The binder covers a largely helical surface of a PepSY domain-containing protein from Porphyromonas. A stretch rich in aromatic and aliphatic side chains is joined by a short loop to a more polar stretch bearing lysines.

Target sequence: MKNYLMKRYDLTNKEGYKIAIQDFRLITFAAVSLCLWAIFNPSRKKQKQTAEELIKQGKSNGVKEMEIIMEDRTGLHLDVPIKDVNIKTEIGSEGKTVVKVTYK

Starting minibinder, 92 residues: VTKEIKKLFEELDEIEEDIDDEVDDDFKDLKKYIKENRKVFKEILKMIEDDEDLDDDEKEDKKELLKEFAEIYIEMVKEEREELREEFKKLQ

Here is the predicted structure of the unmutated complex.
């Protein structure tokens, strides 16, 4: 039960973006453009914006915990103006950043 | 592949027109998302076609990927339309 409320998105590759688009289908129509541009014209800014949108939509969808894998230190600069959300960023393997999100 | 992608753009236009007759505000939001995302697909196609650093095979590969995402998006839109129609019907 609790484990299906935990979401993990690896934004360092196109398969992670496919999962993100499919998982948040109902709420992600606006976010689809962020994912498409991140795939076809990659930038750290687009990856940051996609992670921020995923975190916002996780709140709306009743997600309890979320983990987002990001390039470099991009995860250190997330701006998510949502109450009752705890965001911790850790250095992962191979220079990637792991953003751990807990929803209250 | 370009011709197939343009047919998918026409399919999005048809869905947008189909829901334009729906009176509920939730359909208005879906219509807005379809319009915005279709524009993004068109801009990406133009970026691929205009990229002087890509050869014809590379352009074709990127267009196939774009087509795949357009097909996924159309399926998501069709499912959302049906879910909204079911929700509206239950409220009556």
């Amino acid at each position: 039960m609790k484990n299906y409320l935990m979401k993990r998105y690896d934004l360092t590759n196109k398969e992670g973006y496919k999962i993100a688009i499919q998982d948040f289908r109902l709420i992600t129509f606006a976010a689809v453009s962020l994912c498409l541009w991140a795939i076809f014209n990659p930038s750290r800014k687009k990856q940051k914006q996609t992670a921020e949108e995923l975190i916002k939509q996780g709140k709306s969808n009743g997600v309890k915990e979320m983990e987002i894998i990001m390039e470099d230190r991009t995860g250190l600069h997330l701006d998510v103006p949502i109450k009752d959300v705890n965001i911790k960023t850790e250095i992962g393997s191979e220079g990637k950043t792991v953003v751990k999100v807990t929803y209250k | 592949v370009t011709k197939e992608i343009k047919k998918l753009f026409e399919e999005l236009d048809e869905i947008e027109e189909d829901i334009d007759d729906e009176v509920d505000d939730d359909f208005k939001d879906l219509k807005k998302y379809i319009k915005e995302n279709r524009k993004v697909f068109k801009e990406i196609l133009k970026m691929i076609e205009d990229d002087e650093d890509l050869d014809d095979d590379e352009k074709e590969d990127k267009k196939e990927l774009l087509k795949e995402f357009a097909e996924i998006y159309i399926e998501m839109v069709k499912e959302e339309r049906e879910e909204l129609r079911e929700e509206f019907k239950k409220l009556q």

At the start, binder helix 2 lies against the target's Phe29, Leu36, Trp37 and Phe40. Helix 3 shares this hydrophobic patch and pairs glutamates with the target's Lys18 and Arg25. All structures and binding effects here are computed, and only experiments could confirm them.

## Mutant 1

Q: What happens with glutamine in place of the binder's Met47 and aspartate in place of its Glu52?

A: Predicted stability is about the same, so the starting design remains the running best. Met47 rests against the target's Trp37, Phe40 and Asn41, whereas glutamine hydrogen-bonds to Asn41, perhaps an even trade. Position 52, in a binder loop, has no lasting target contact.

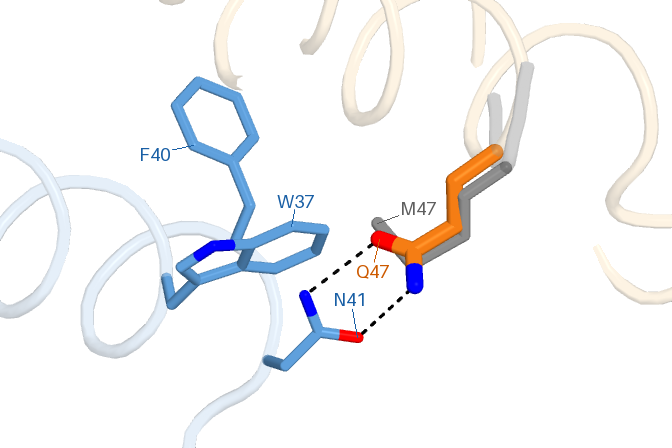
Glutamine (orange) in place of Met47 (gray), with target Trp37, Phe40 and Asn41 (blue). Dashes in these pictures mark polar contacts in a single prediction; the text goes by what most predictions agree on, which may be fewer bonds.

## Mutant 2

Q: What about phenylalanine in place of Tyr33 and lysine in place of Val40?

A: The pair is predicted to destabilize the complex greatly, leaving no reliable bound arrangement. Tyr33 ordinarily meets target Phe29 and Ala30, while Val40 sits against target Ser33, Leu36 and Trp37. Burying a charge there is plausibly costly, though the lost tyrosine hydroxyl could also matter.

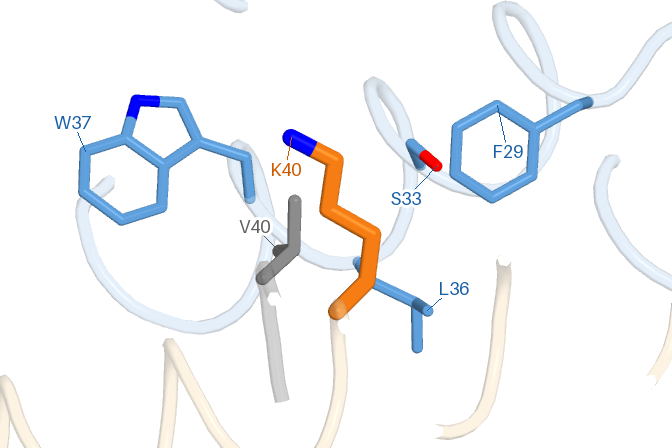
Lysine in place of Val40, with target Phe29, Ser33, Leu36 and Trp37.

## Mutant 3

Q: How does the binder fare with isoleucine in place of Glu16 and aspartate in place of Tyr33?

A: This mutant is predicted to stabilize the complex and becomes the running best. Asp33 exchanges tyrosine's packing for contact with target Thr28 and a hydrogen bond to the backbone of target Phe29. Binder Asn37 now bonds to the backbone of target Ile27. A small hydrogen-bond acceptor may suit this loop's edge. Position 16 lies outside the interface, but its contribution is not separated.

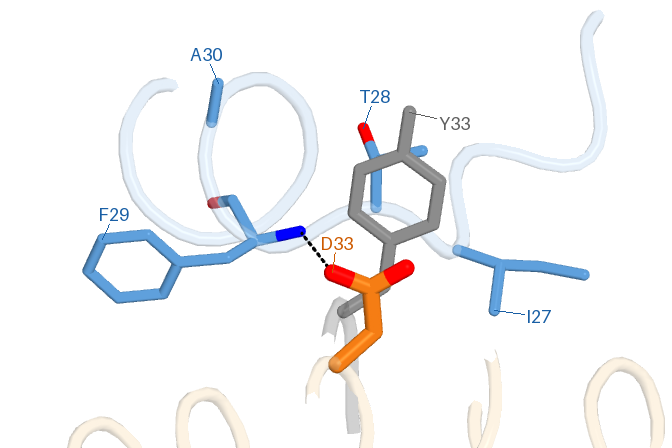
Aspartate in place of Tyr33, with target Ile27, Thr28, Phe29 and Ala30.

## Mutant 4

Q: What follows from arginine in place of Glu43 and aspartate in place of Glu68?

A: Strong destabilization is predicted. Arg43 keeps the contact with target Trp37, but Asp68 only grazes target Lys18, with which Glu68 forms a salt bridge. Aspartate has the same charge on a shorter side chain, so reach may be the problem.

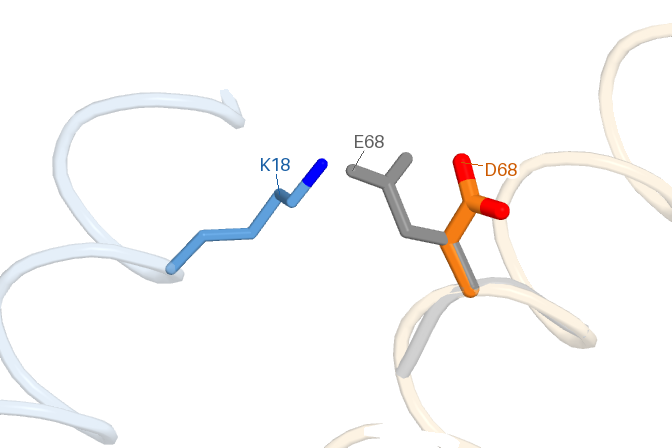
Aspartate in place of Glu68, with target Lys18.

## Mutant 5

Q: And arginine in place of Glu36, with alanine in place of Met76?

A: These swaps are predicted to destabilize the complex severely, and the binder's placement becomes uncertain. In the running best, Glu36 touches target Phe29, and Met76 nestles among target Ile21, Arg25 and Ile27. Alanine probably leaves that space unfilled.

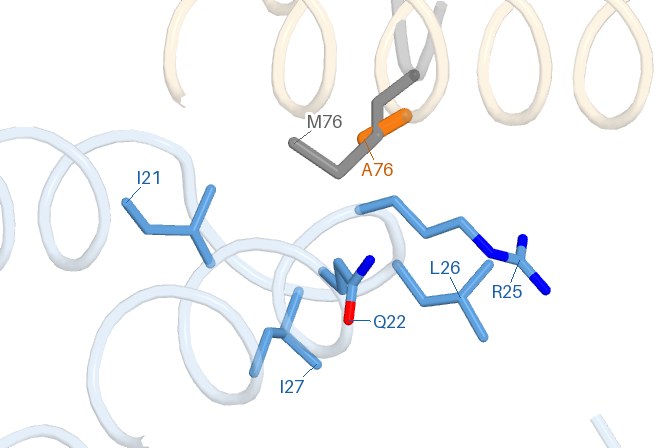
Alanine in place of Met76, with target Ile21, Arg25 and Ile27.

## Mutant 6

Q: What do isoleucine in place of Leu66 and glutamine in place of Glu80 do?

A: They are predicted to destabilize the complex greatly. Leu66 normally meets target Phe40, while Glu80 pairs with target Arg25 and touches Ile27. One swap changes shape and the other removes charge, but without a dependable structure the cause stays open.

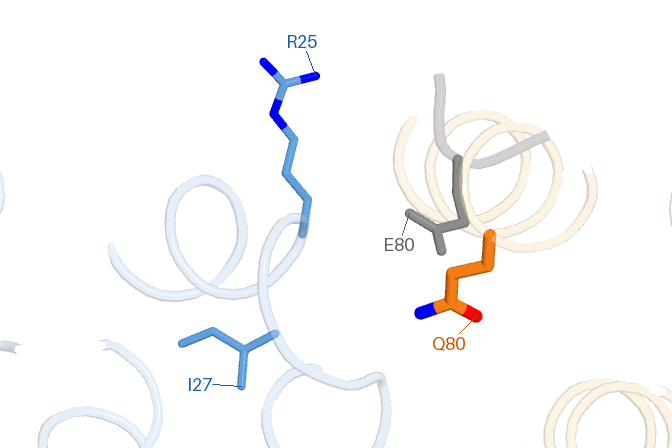
Glutamine in place of Glu80, with target Arg25 and Ile27.

## Mutant 7

Q: What comes of alanine in place of Phe27 and arginine in place of Glu36?

A: Predicted stability is essentially unchanged, and neither swap is kept. Binder position 27 has no lasting target contact, and Arg36 leans on target Phe29 as glutamate does. This tolerance suggests that losing Met76 is the trouble in mutant 5.

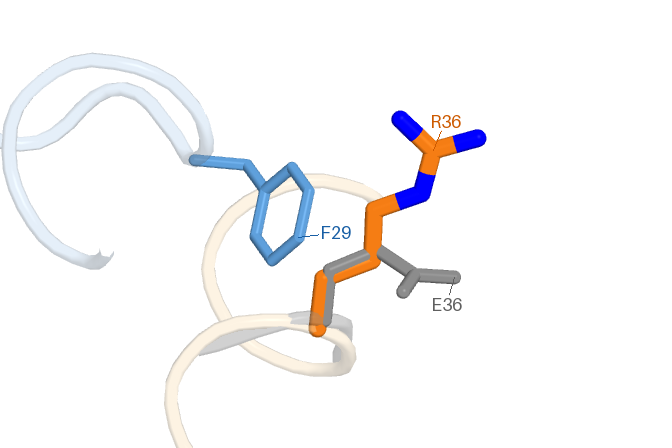
Arginine in place of Glu36, with target Phe29.

## Mutant 8

Q: How about phenylalanine in place of Leu66 and lysine in place of Glu68?

A: The prediction is a greatly destabilized complex with no trustworthy geometry. Lysine may repel target Lys18, which glutamate attracts, and a ring in leucine's place may crowd target Phe40.

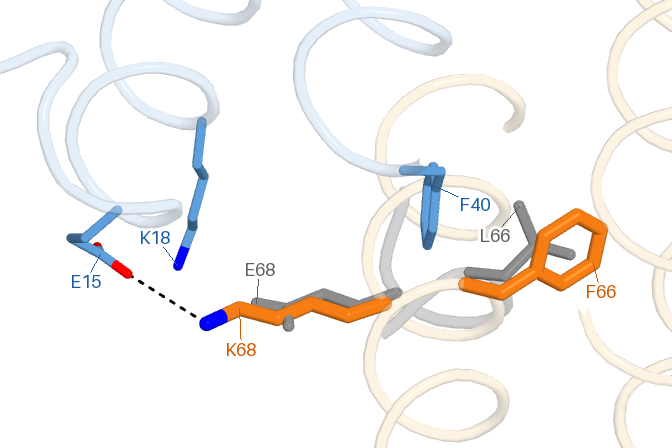
Lysine in place of Glu68 and phenylalanine in place of Leu66, with target Glu15, Lys18 and Phe40.

## Mutant 9

Q: What is the effect of glycine in place of Glu68 and tyrosine in place of Ile72?

A: Together they are predicted to destabilize the complex sharply. Glycine gives up the salt bridge to target Lys18 and may loosen the helix. Ile72 touches target Lys18 and Gln22, whereas tyrosine meets Ile21 and Gln22. Binder Tyr73 also loses its hydrogen bond to the backbone of target Ile27, and binder Glu83 its bridge to target Arg25.

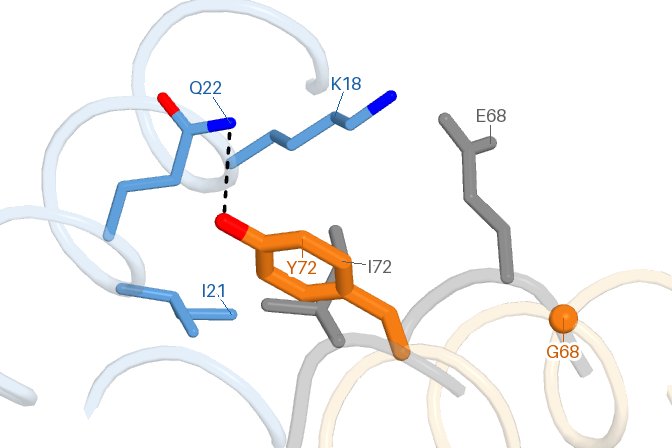
Tyrosine in place of Ile72 and glycine in place of Glu68, with target Lys18, Ile21 and Gln22.

## Mutant 10

Q: What about glutamine in place of Glu36, proline in place of Glu43 and phenylalanine in place of Glu68?

A: Heavy destabilization is predicted, and the binder cannot be placed reliably. The original glutamates contact target Phe29, Trp37 and Lys18, respectively. Proline may disrupt helix 2, and phenylalanine cannot form the salt bridge to that lysine.

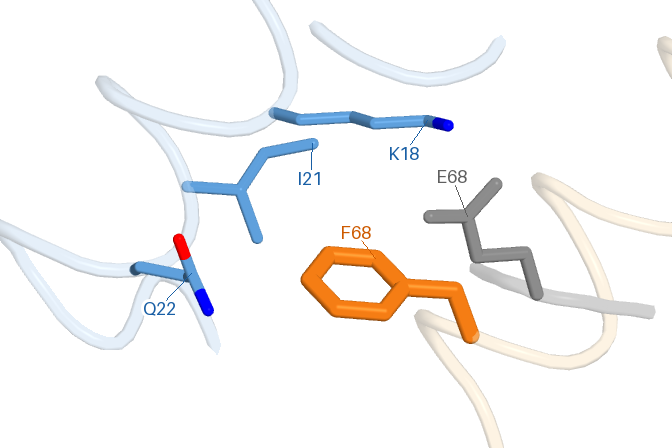
Phenylalanine in place of Glu68, with target Lys18, Ile21 and Gln22.

## Mutant 11

Q: What happens with valine in place of Asn37 and arginine in place of Glu80?

A: The pair is predicted to stabilize the complex greatly, and both swaps enter the running best. Val37 loses asparagine's hydrogen bond to the backbone of target Ile27 but stays against target Phe29 and Val32, nonpolar neighbors that may prefer valine. Arg80 still touches target Ile27 but loses the bridge to Arg25. The contacts alone do not explain the gain, and neither swap can take sole credit.

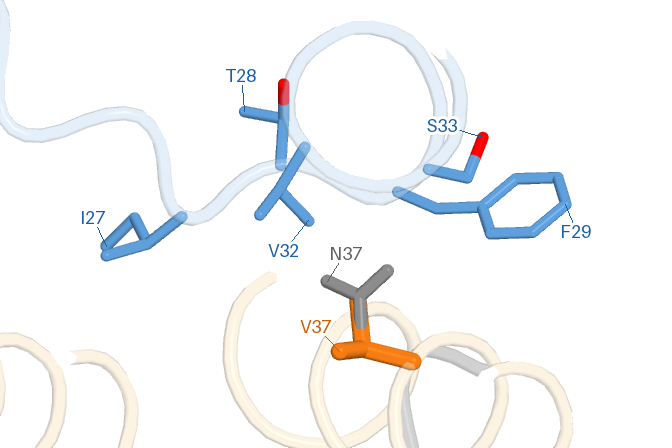
Valine in place of Asn37, with target Ile27, Phe29 and Val32.

## Mutant 12

Q: What follows from arginine in place of Glu36, serine in place of Glu43 and arginine in place of Met76?

A: This mutant is predicted to destabilize the complex strongly. Arg36 and Ser43 preserve the contacts with target Phe29 and Trp37. Arg76 loses methionine's contact with target Ile21 and brings positive charge close to target Arg25, making it the likeliest cause.

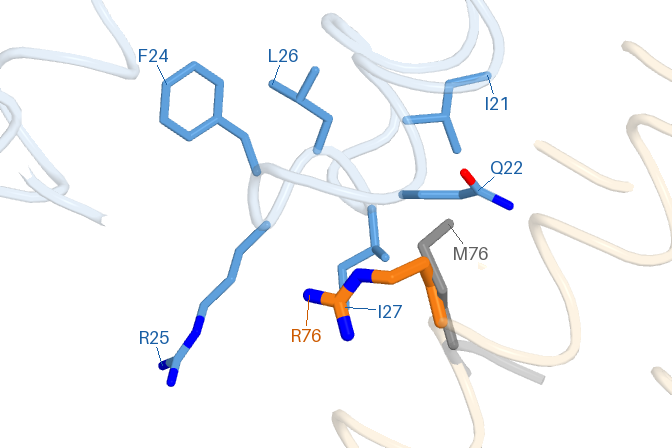
Arginine in place of Met76, with target Ile21, Arg25 and Ile27.

## Mutant 13

Q: And methionine in place of Val37, with aspartate in place of Met47?

A: A large destabilization is predicted. Met37 adds target Ser33 to valine's contacts, but Asp47 only brushes target Trp37 and leaves Phe40 and Asn41. Binder Val40 also parts from target Leu36, and binder Phe69 from target Phe40. A short, charged side chain probably suits the aromatic patch poorly, though extra bulk at binder position 37 may contribute.

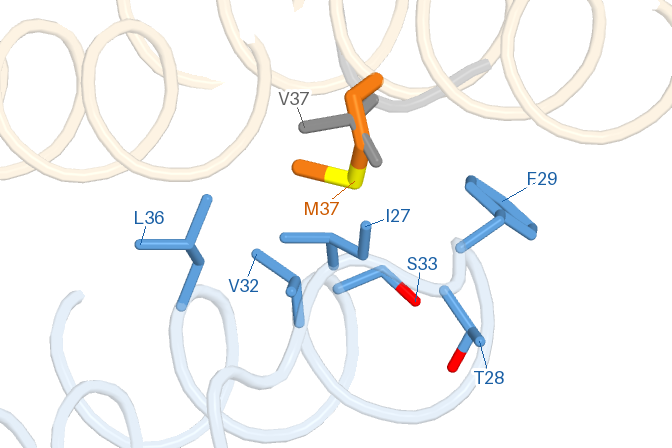
Methionine in place of Val37, with target Phe29, Val32 and Ser33.

## Mutant 14

Q: What do asparagine in place of Asp33, tryptophan in place of Met76 and tyrosine in place of Glu79 do?

A: They are predicted to destabilize the complex greatly. Asn33 touches target Phe29 without aspartate's backbone hydrogen bond. Trp76 keeps target Arg25 but loses Ile21 and Ile27, and Tyr79 replaces a salt bridge to that arginine with a glancing contact. Binder Tyr73 and Arg80 also leave target Ile27, suggesting a poorer fit along the loop.

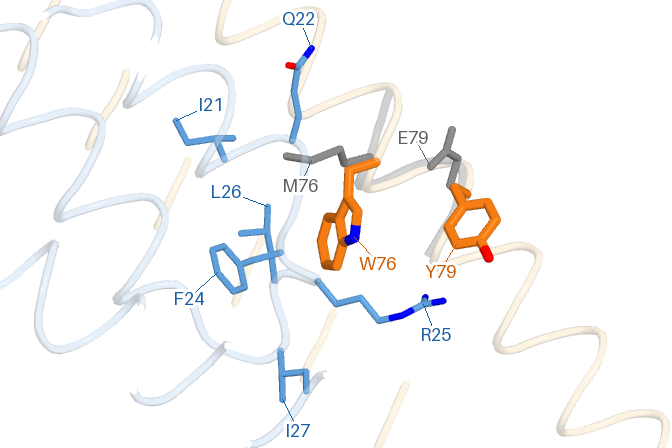
Tryptophan in place of Met76 and tyrosine in place of Glu79, with target Ile21, Arg25 and Ile27.

## Mutant 15

Q: How does the binder fare with valine in place of Lys62 and leucine in place of Ile72?

A: The swaps are predicted to destabilize the complex severely, with no dependable bound structure. In the running best, Lys62 hardly reaches target Phe40, while Ile72 lies against target Lys18 and Gln22. Isoleucine's shape may matter, or valine may weaken the helix; the contacts do not settle it.

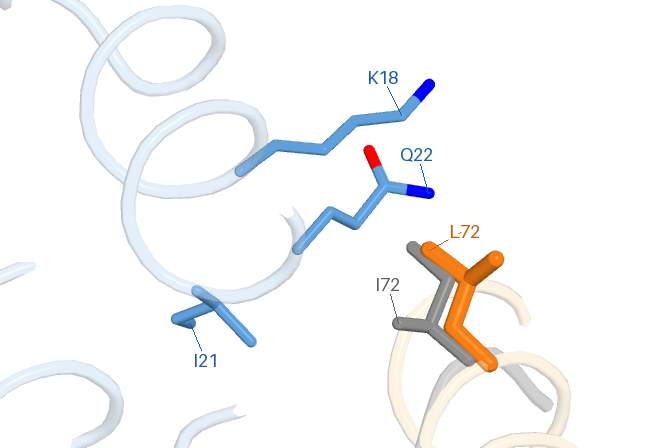
Leucine in place of Ile72, overlaid on the running best's pose, with target Lys18, Ile21 and Gln22.

## Mutant 16

Q: What comes of arginine in place of Glu36, glycine in place of Lys39 and isoleucine in place of Phe69?

A: This combination is predicted to stabilize the complex and becomes the running best. Arg36 stays on target Phe29, and binder position 39 has no lasting target contact. Ile69 keeps target Lys18, Leu36 and Phe40 but loses Ile21 and Ile39. Binder Met47 leaves target Asn41, and binder Lys62 approaches the like-charged target Lys14. These contacts offer no clear reason for the gain.

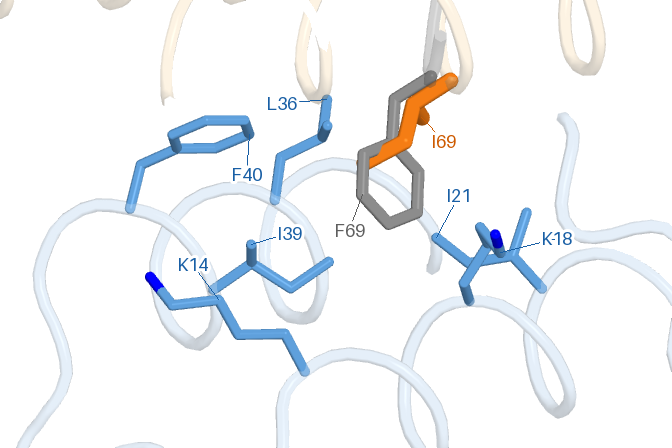
Isoleucine in place of Phe69, with target Lys18, Ile21, Leu36, Ile39 and Phe40.

## What the target favors

Mutant 16 is the overall best, predicted to form a far more stable complex than the starting design. It carries the new residues Ile16, Asp33, Arg36, Val37, Gly39, Ile69 and Arg80.

Final sequence: VTKEIKKLFEELDEIIEDIDDEVDDDFKDLKKDIKRVRGVFKEILKMIEDDEDLDDDEKEDKKELLKEIAEIYIEMVKERREELREEFKKLQ

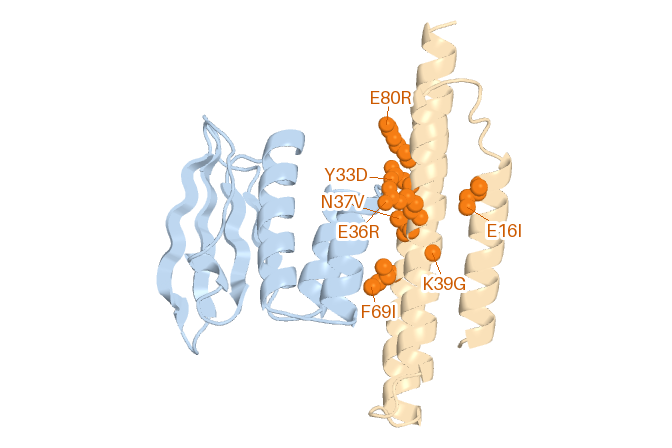
The final complex, with the target pale blue, the binder pale orange and side chains that differ from the start as orange spheres.

The predictions favor a nonpolar binder face, with Val37, Val40, Phe41, Ile44, Met47, Ile48, Leu65, Leu66 and Ile69 covering the target's Phe29, Val32, Leu36, Trp37 and Phe40. Around the target's loop, they favor binder Asp33 and Tyr73 as hydrogen-bond partners for the backbone, and a flexible, nonpolar Met76 against target Ile21 and Ile27. Binder Glu68 pairs with target Lys18, and binder Glu79 and Glu83 with target Arg25, while binder positions 36 and 80 accept arginine.

Because the swaps come in groups, each lesson is an inference. The predictions argue against replacing the binder's Glu68, Ile72 or Met76, reshaping its Leu66, or placing proline at its position 43. They also disfavor charge within the hydrophobic patch, such as lysine at binder position 40 or aspartate at 47, although neutral glutamine at 47 is tolerated.